# Designing a minibinder for a MerR-type HTH domain

How does a small helical protein hold a surface where greasy side chains lie among charged ones? Nonpolar groups favor burial, while charges pay to leave water and need partners in return. The HTH merR-type domain-containing protein from Candidatus Roizmanbacteria poses this problem, with leucines and a tryptophan among arginines, lysines and glutamates. All structures and binding effects described here are computational estimates that experiments would have to confirm.

The target sequence, possibly one domain of the protein: MSDKPKNQPSVSLDNLPDLMTIKEVSHLLRVSPLTIKRWGKKGKLPAIRINSRGDRRYKKEVILRLLGEEKKEE

The starting binder, 88 residues long: SEEEEEEEEEEAAAEAEEKNPEFARLADMNMDLIGYILRLGRRLGRLSRSEMFRILDRNREAQRSIEGLRRSRRELRRLARRLEAEAQ

Predicted starting complex, target first:
Amino acid sequence: MSDKPKNQPSVSLDNLPDLMTIKEVSHLLRVSPLTIKRWGKKGKLPAIRINSRGDRRYKKEVILRLLGEEKKEE
Amino acid sequence: SEEEEEEEEEEAAAEAEEKNPEFARLADMNMDLIGYILRLGRRLGRLSRSEMFRILDRNREAQRSIEGLRRSRRELRRLARRLEAEAQ
């Protein structure tokens, strides 16, 4: 029985895509895209490059961890 | 493009603030404080997600200048101390 009757859906944070764009991260965290890119260079918020053009995506889990919203602590 | 000089002045000031090492350091410190506050406030059952976004919005406004970041840091430190006192 590995059912996980877990967290009920929250309105905003549970509706985030698993991979967020820089605009979505900027809107959520209320910081400029320049700050987000700086954090990526520092390793604080690593970006995933999803195509040859180098478009950036950010894992929702990392974003939530920065906000102290990580819930899967065992 | 037509009012380019006025926009250039505002853009240059904003970019200089972003590239200033003190600005970057303060911005990072404020976000670290916010993360701490959110984590602690959640443990105490005191902070809603609406309040989290209000804190983030205030930090966004503070990022207009180094002085704004310094004021926000003082407010955030005061809030953290209040939460710490409640945790004791």

Each mutant is built from the best design so far and compared with it.

## 1. E86->L

Binder E86, in helix 4, has no lasting contact with the target. What does leucine do here?

Predicted affinity holds steady, and the mutation is set aside. Leucine finds no partner either, probably because it is too far away.

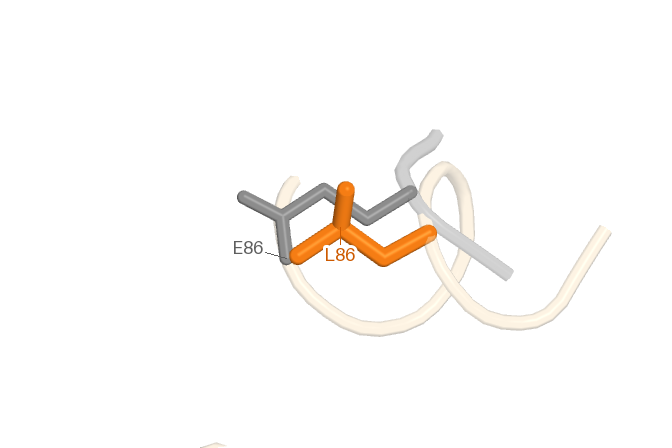
E86->L has no target residue near enough to draw; in all close-ups, the old side chain is gray, the new one orange and target residues blue. Dashes in these pictures mark polar contacts in a single prediction; the text follows the consensus of the predictions, so the two can differ.

## 2. M52->F

In helix 3, binder M52 lies against target L13 and L67. How does an aromatic ring fare between these leucines?

Predicted affinity falls, so methionine stays. Phenylalanine keeps L67 but loses L13, suggesting that a flexible chain reaches both more easily than a rigid ring.

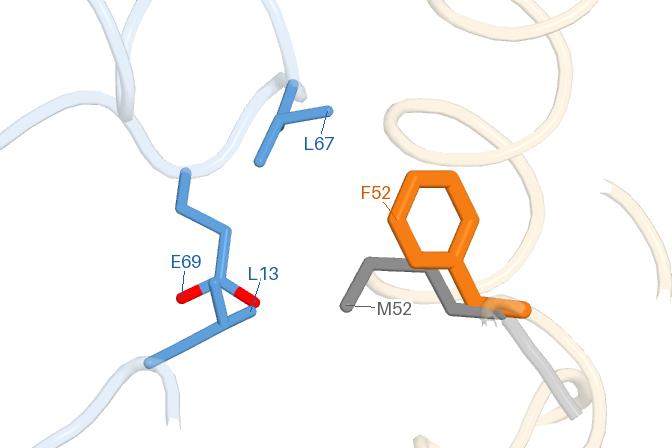
M52->F with target L13, L67 and E69.

## 3. R42->Y + F53->I

Binder R42, in helix 2, rests on target E69 and forms a salt bridge with it. Binder F53, in helix 3, meets target L28 and R30. What follows when both change?

Predicted affinity falls sharply, and the mutant is dropped. No reliable complex emerges. Losing the charge pair or the broad ring could be responsible.

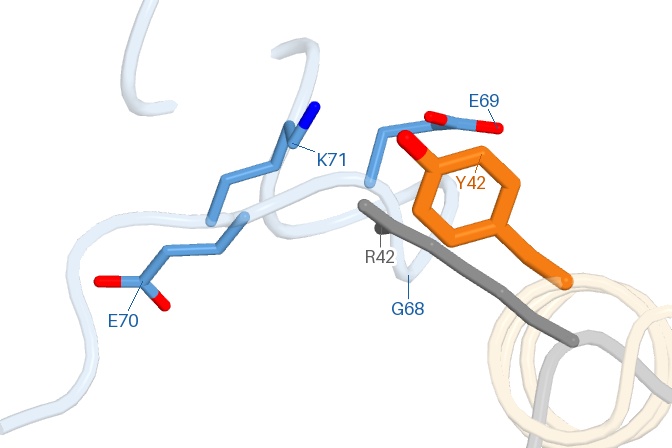
R42->Y, overlaid on the earlier pose, with target G68, E69, E70 and K71.

## 4. L56->F

Binder L56, in helix 3, sits against target R30 and L67. How does this spot respond to a larger nonpolar residue?

There is a steep fall in predicted affinity, and leucine is retained. The mutant cannot be placed with confidence. One plausible reading is that the space fits leucine closely and the ring crowds it.

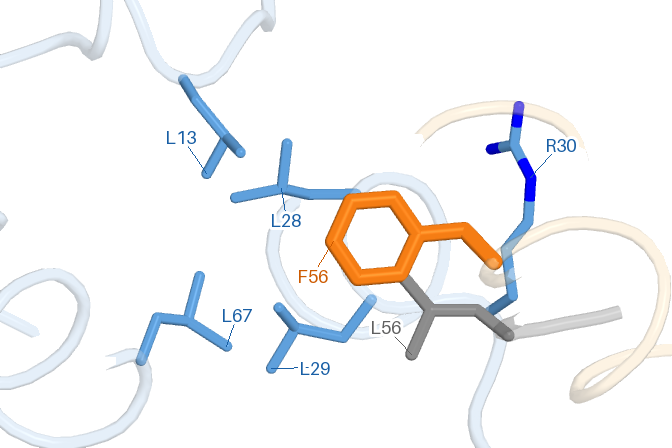
L56->F with target L13, L28, L29, R30 and L67.

## 5. E18->Q

In helix 1, binder E18 forms a salt bridge with target R38. What happens when its shape is kept and its charge removed?

Predicted affinity barely moves, so E18 stays. The binder shifts, and glutamine hydrogen-bonds to target S32, which may offset the lost bridge.

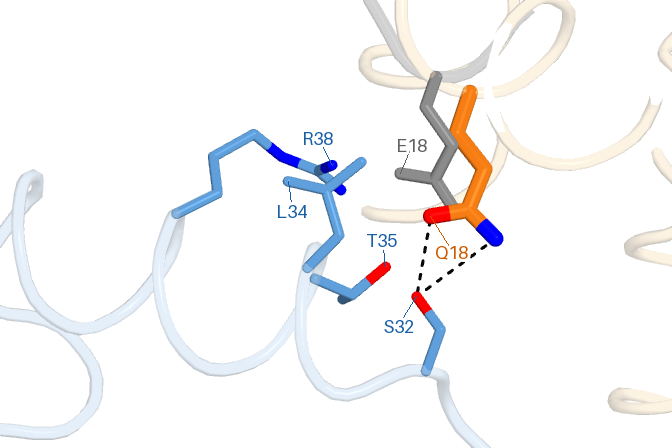
E18->Q with target S32, L34, T35 and R38.

## 6. R39->E

Binder R39, in helix 2, only grazes target G68. How much does its charge matter?

The reversal leaves predicted affinity about level and is not adopted. Glutamate grazes the same glycine, so this position seems indifferent to charge.

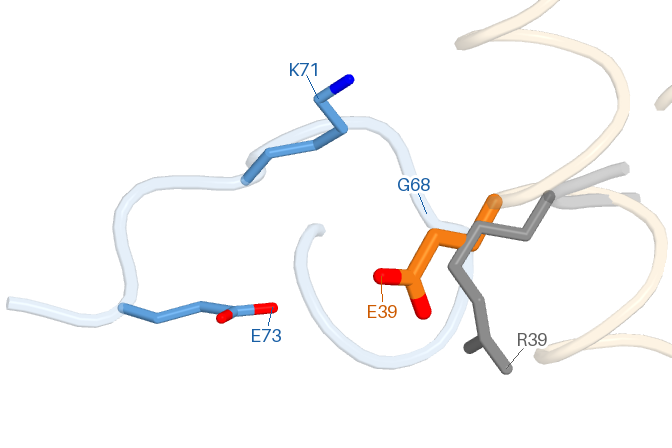
R39->E with target G68, K71 and E73.

## 7. D57->E

Binder D57, in helix 3, leans on target R30 and pairs with its charge. What does an extra methylene change?

Predicted affinity is essentially the same, and aspartate remains. Glutamate loses the close packing but keeps the salt bridge, probably the more useful interaction.

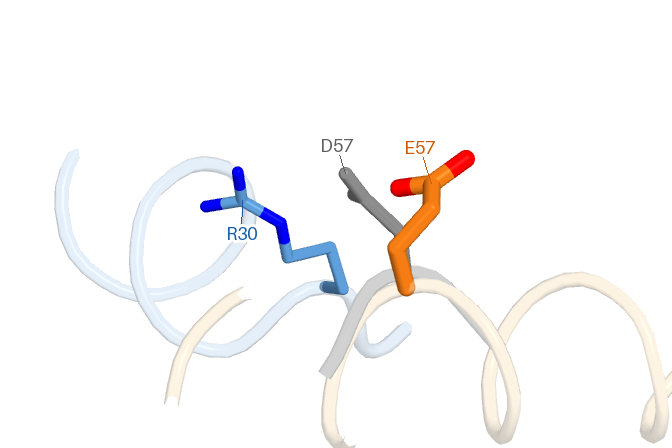
D57->E with target R30.

## 8. E17->M + A27->Q

Binder E17, in helix 1, has no regular target partner, and binder A27, in helix 2, just brushes target R38. How does this pair of mutations fare?

Predicted affinity rises, making this the best design so far. Binder Q27 lies against target T35 and hydrogen-bonds to T35 and R38. Binder E15 now reaches target L34, and binder E18 hydrogen-bonds to T35. M17 stays clear of the target, so the contacts point toward Q27, although neither mutation is tested alone.

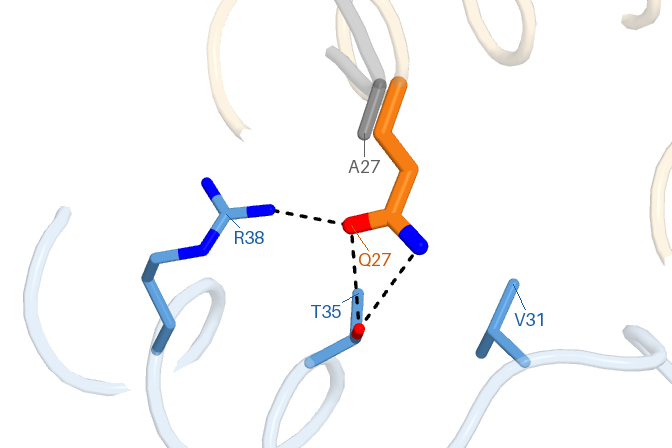
A27->Q with target V31, T35 and R38.

## 9. R42->L + D57->S

Binder R42 pairs with target E69 and now also hydrogen-bonds to the backbone of target L67. Binder D57 pairs with target R30. What if both become neutral?

Predicted affinity falls a long way, and both mutations are discarded. L42 loses touch with the target, while S57 keeps a hydrogen bond to R30. Binder R49 leaves target L13, and binder L56 trades target L67 for L29. The missing salt bridges probably matter, but their shares cannot be separated.

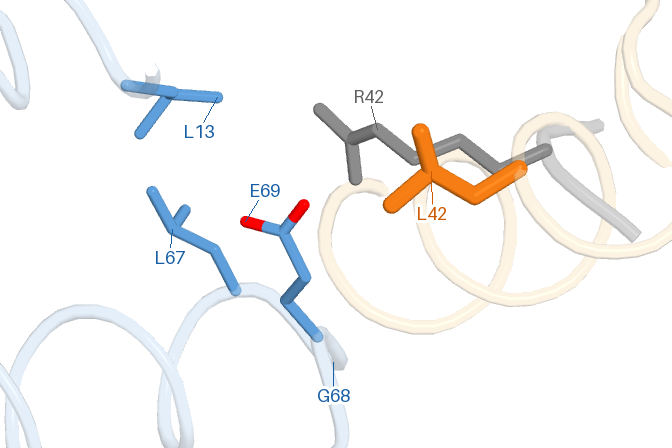
R42->L with target L13, L67, G68 and E69.

## 10. E10->F

Binder E10, in helix 1, makes no persistent target contact. What does phenylalanine do in its place?

Predicted affinity rises, and F10 joins the best design so far. The ring settles against target R30 and V31, binder E11 meets target P33, and binder D28 lies closer against target W39. Covering a valine and an arginine's hydrocarbon stem likely extends the buried surface.

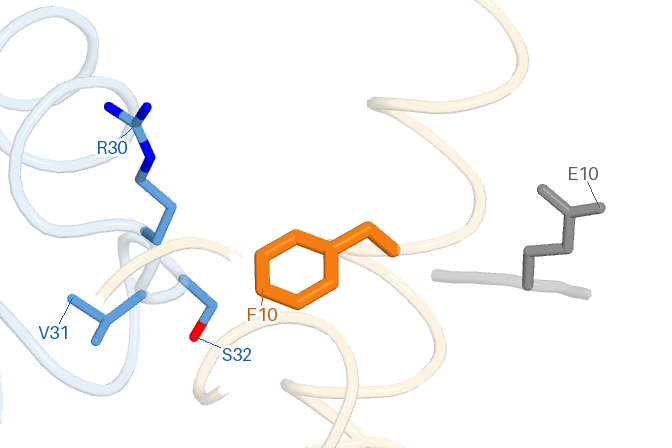
E10->F, with the old binder overlaid on the new pose, beside target R30, V31 and S32.

## 11. F23->L + R42->I

In helix 2, binder F23 skims target T35. Binder R42 pairs with target E69 and hydrogen-bonds to the backbone of target L67 and G68. How do aliphatic replacements behave?

A large fall in predicted affinity rules this mutant out. I42 still touches E69 but cannot make arginine's polar bonds, and L23 has no target partner. The binder shifts, gaining contacts with target K23, H27 and S32 while loosening from P33, L34 and T35. The lost charge is a suspect, though F23 may also help support the fold.

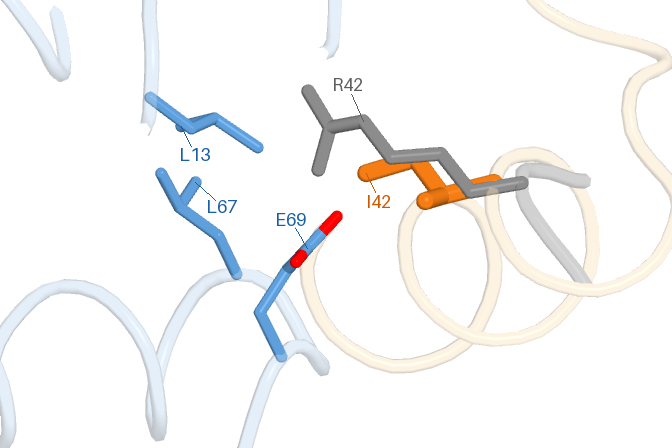
R42->I, with the old binder overlaid on the new pose, beside target L13, L67 and E69.

## 12. F23->Q + A24->Y + F53->Q

Binder F23 lightly contacts target T35, binder A24 in the same helix abuts target R38, and binder F53 spans target L13, L28 and R30. What comes of changing all three?

Predicted affinity falls heavily, so none is kept. No dependable binding arrangement appears. Glutamine may cover the leucines poorly, or tyrosine may crowd R38.

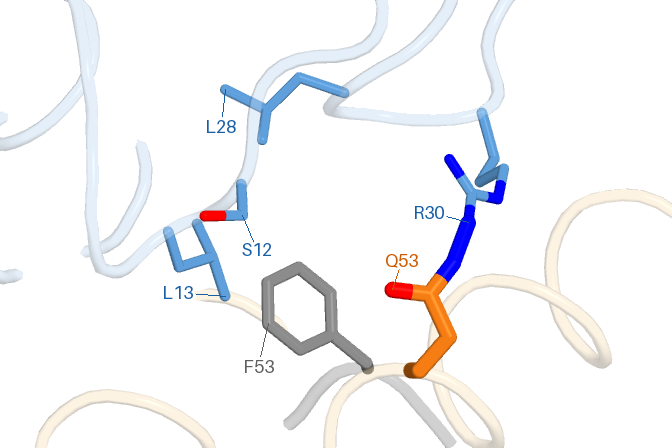
F53->Q with target S12, L13, L28 and R30.

## 13. F10->A + D32->E + L38->V

Binder F10 covers target R30 and V31. In helix 2, binder D32 pairs with target K44 and binder L38 touches target L67. What is the net effect of these mutations?

Predicted affinity comes out about even, and the mutant is passed over. A10 loses the ring's contacts, E32 keeps the salt bridge, and V38 meets target L67, G68 and E69. Binder M52 also reaches E69. A loss at one end of the interface may be cancelling a gain at the other.

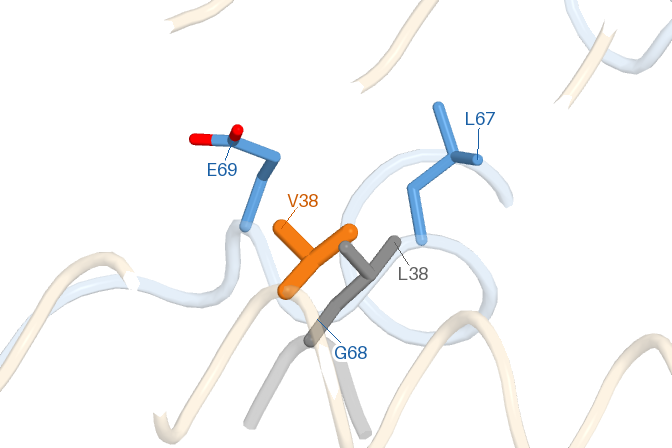
L38->V with target L67, G68 and E69.

## 14. E11->T + R42->M + L56->Q

In helix 1, binder E11 pairs with target K23 and touches target P33. Binder R42 engages target L67, G68 and E69, and binder L56 contacts target R30 and L67. How does the interface respond?

Predicted affinity falls drastically, and the mutant is abandoned without a trustworthy model of its complex. Removing the charges or putting a polar amide against L67 could each contribute.

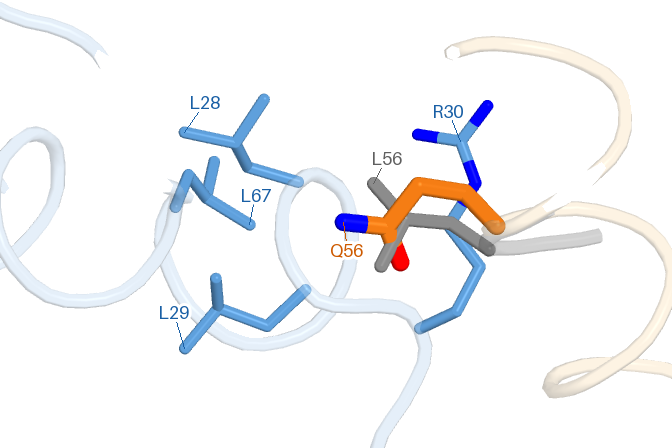
L56->Q, overlaid on the earlier pose, with target L28, L29, R30 and L67.

## 15. F10->A

What happens when binder F10, lying over target R30 and V31, is trimmed with nothing else changed?

Predicted affinity falls, so F10 stays. Alanine cannot reach the target, binder E11 leaves target P33, and binder R60 approaches the like charge of target R30. This supports the ring's value and suggests that the other mutations in mutant 13 made up for its absence.

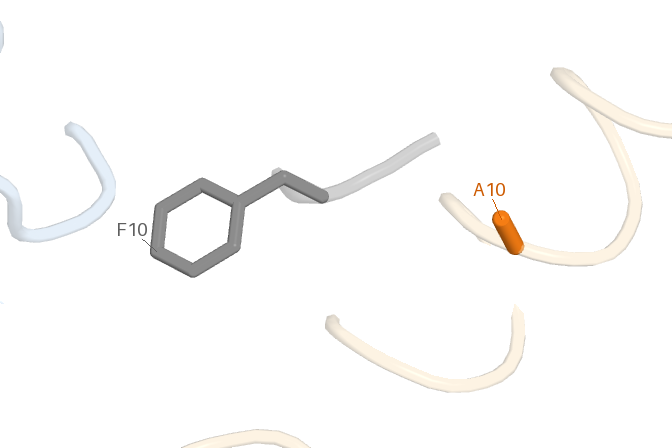
F10->A, with the old binder overlaid on the new pose and no target residue near enough to draw.

## 16. Q27->I + D32->E + L38->V

Binder Q27 now only brushes target V31, T35 and R38. Binder D32 pairs with target K44, and binder L38 touches target L67. How does this combination fare?

Predicted affinity rises, and all three enter the best design so far. I27 lightly contacts the same residues plus target W39, and E32 keeps K44. V38 adds target G68 and E69, and binder M52 gains E69, although binder R42 gives up its backbone hydrogen bonds. The shorter valine may let the surfaces close in, as in mutant 13, but no mutation is isolated.

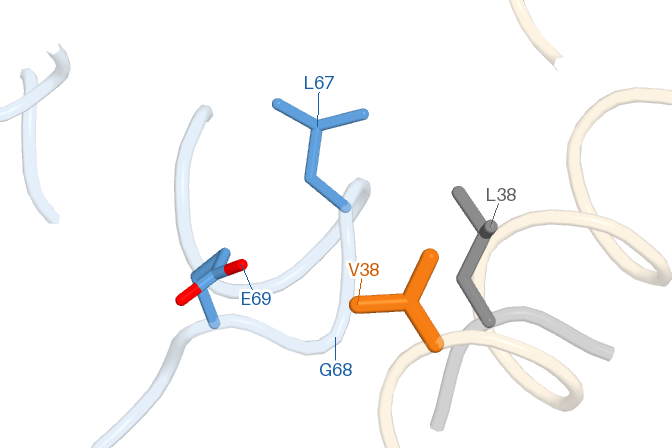
L38->V with target L67, G68 and E69.

## 17. E15->R + R39->F + R42->K

Binder E15, in helix 1, touches target L34, binder R39 rests on target G68, and binder R42 pairs with target E69. What do these replacements do together?

Predicted affinity shows no real change, and they are not carried forward. R15 still touches L34, F39 skims G68, and binder E18 loses target T35. K42 preserves the salt bridge, unlike the neutral replacements, suggesting that positive charge is what counts there.

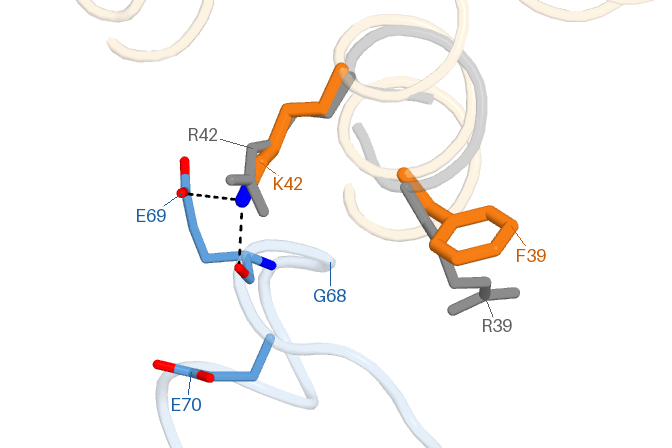
R42->K and R39->F with target G68, E69 and E70.

## 18. E18->K + Q63->I

Binder E18 contacts target L34, hydrogen-bonds to target T35 and pairs with target R38. Binder Q63, in helix 3, hydrogen-bonds to the backbone of target R30. What follows from replacing both?

Predicted affinity falls far, the mutant has no convincing placement, and it is rejected. Neutral glutamine was tolerated at position 18, but lysine may repel R38. Isoleucine also cannot make the side-chain hydrogen bond of Q63.

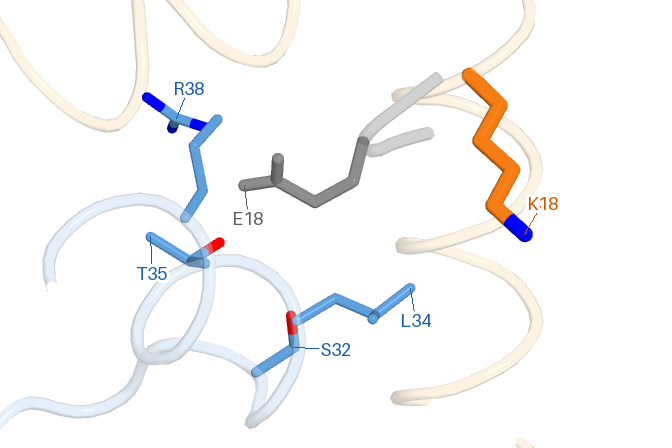
E18->K, overlaid on the earlier pose, with target S32, L34, T35 and R38.

## 19. E32->Q + R39->K

Binder E32 forms a salt bridge with target K44, and binder R39 lies on target G68. How do these similar-sized substitutes compare?

Predicted affinity stays much the same, and neither is kept. Q32 loses K44, while K39 keeps G68 and pairs with target E70. The changes may balance, or both bridges may contribute little.

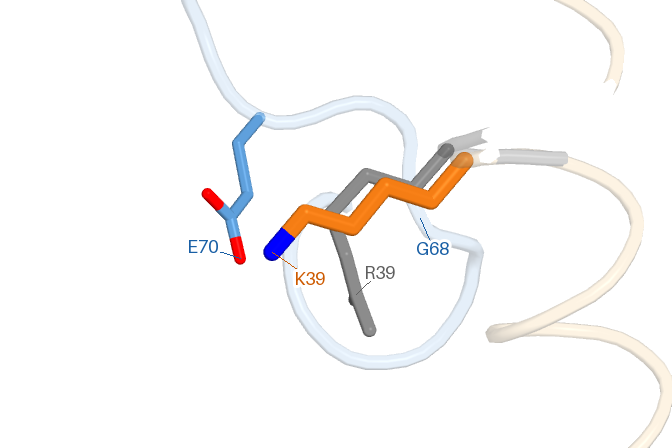
R39->K with target G68 and E70.

## What this target wants from a binder

The best design overall is mutant 16, which differs from the start by E10->F + E17->M + A27->I + D32->E + L38->V. Its predicted affinity is far higher, and its interface is modelled with confidence.

The final sequence: SEEEEEEEEFEAAAEAMEKNPEFARLIDMNMELIGYIVRLGRRLGRLSRSEMFRILDRNREAQRSIEGLRRSRRELRRLARRLEAEAQ

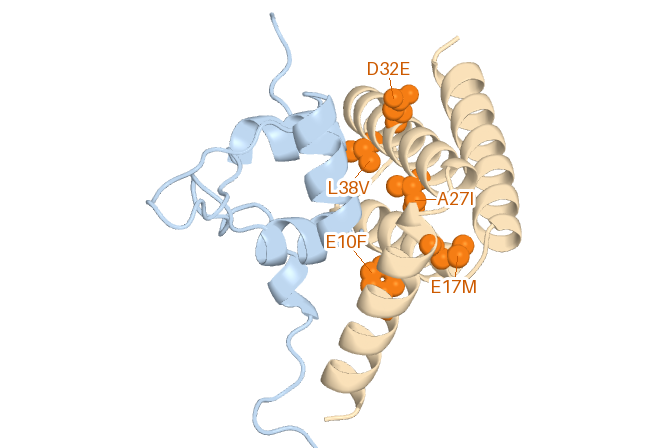
The final complex, with the target pale blue, the binder pale orange and side chains that differ from the start as orange spheres.

The predictions favor nonpolar residues matched to their spaces: binder F10 over target R30 and V31, flexible M52 by target L13, and L56 against target R30 and L67. Binder F53 covers target V11, L13, L28 and R30, and both mutants replacing it fare badly, though each has other changes. Binder I27 and V38 are favored as part of a combination. Binder M31, against target L29, V31 and W39, is untested.

Around these, the predictions favor complementary charge: arginine or lysine at binder position 42 for target E69, and either acid at 57 for target R30. Glutamate or glutamine suits binder position 18, near target T35 and R38. Binder D28, paired with target R38 and K42, and R49, paired with target D14 and E69, follow the same pattern but are never varied. Binder positions 39 and 86 appear tolerant.

The predictions argue against phenylalanine at binder positions 52 and 56, and against trimming F10 to alanine. Less certainly, because other mutations accompany them, they disfavor a neutral residue at 42, glutamine at 53 or 56, and lysine at 18 together with isoleucine at 63.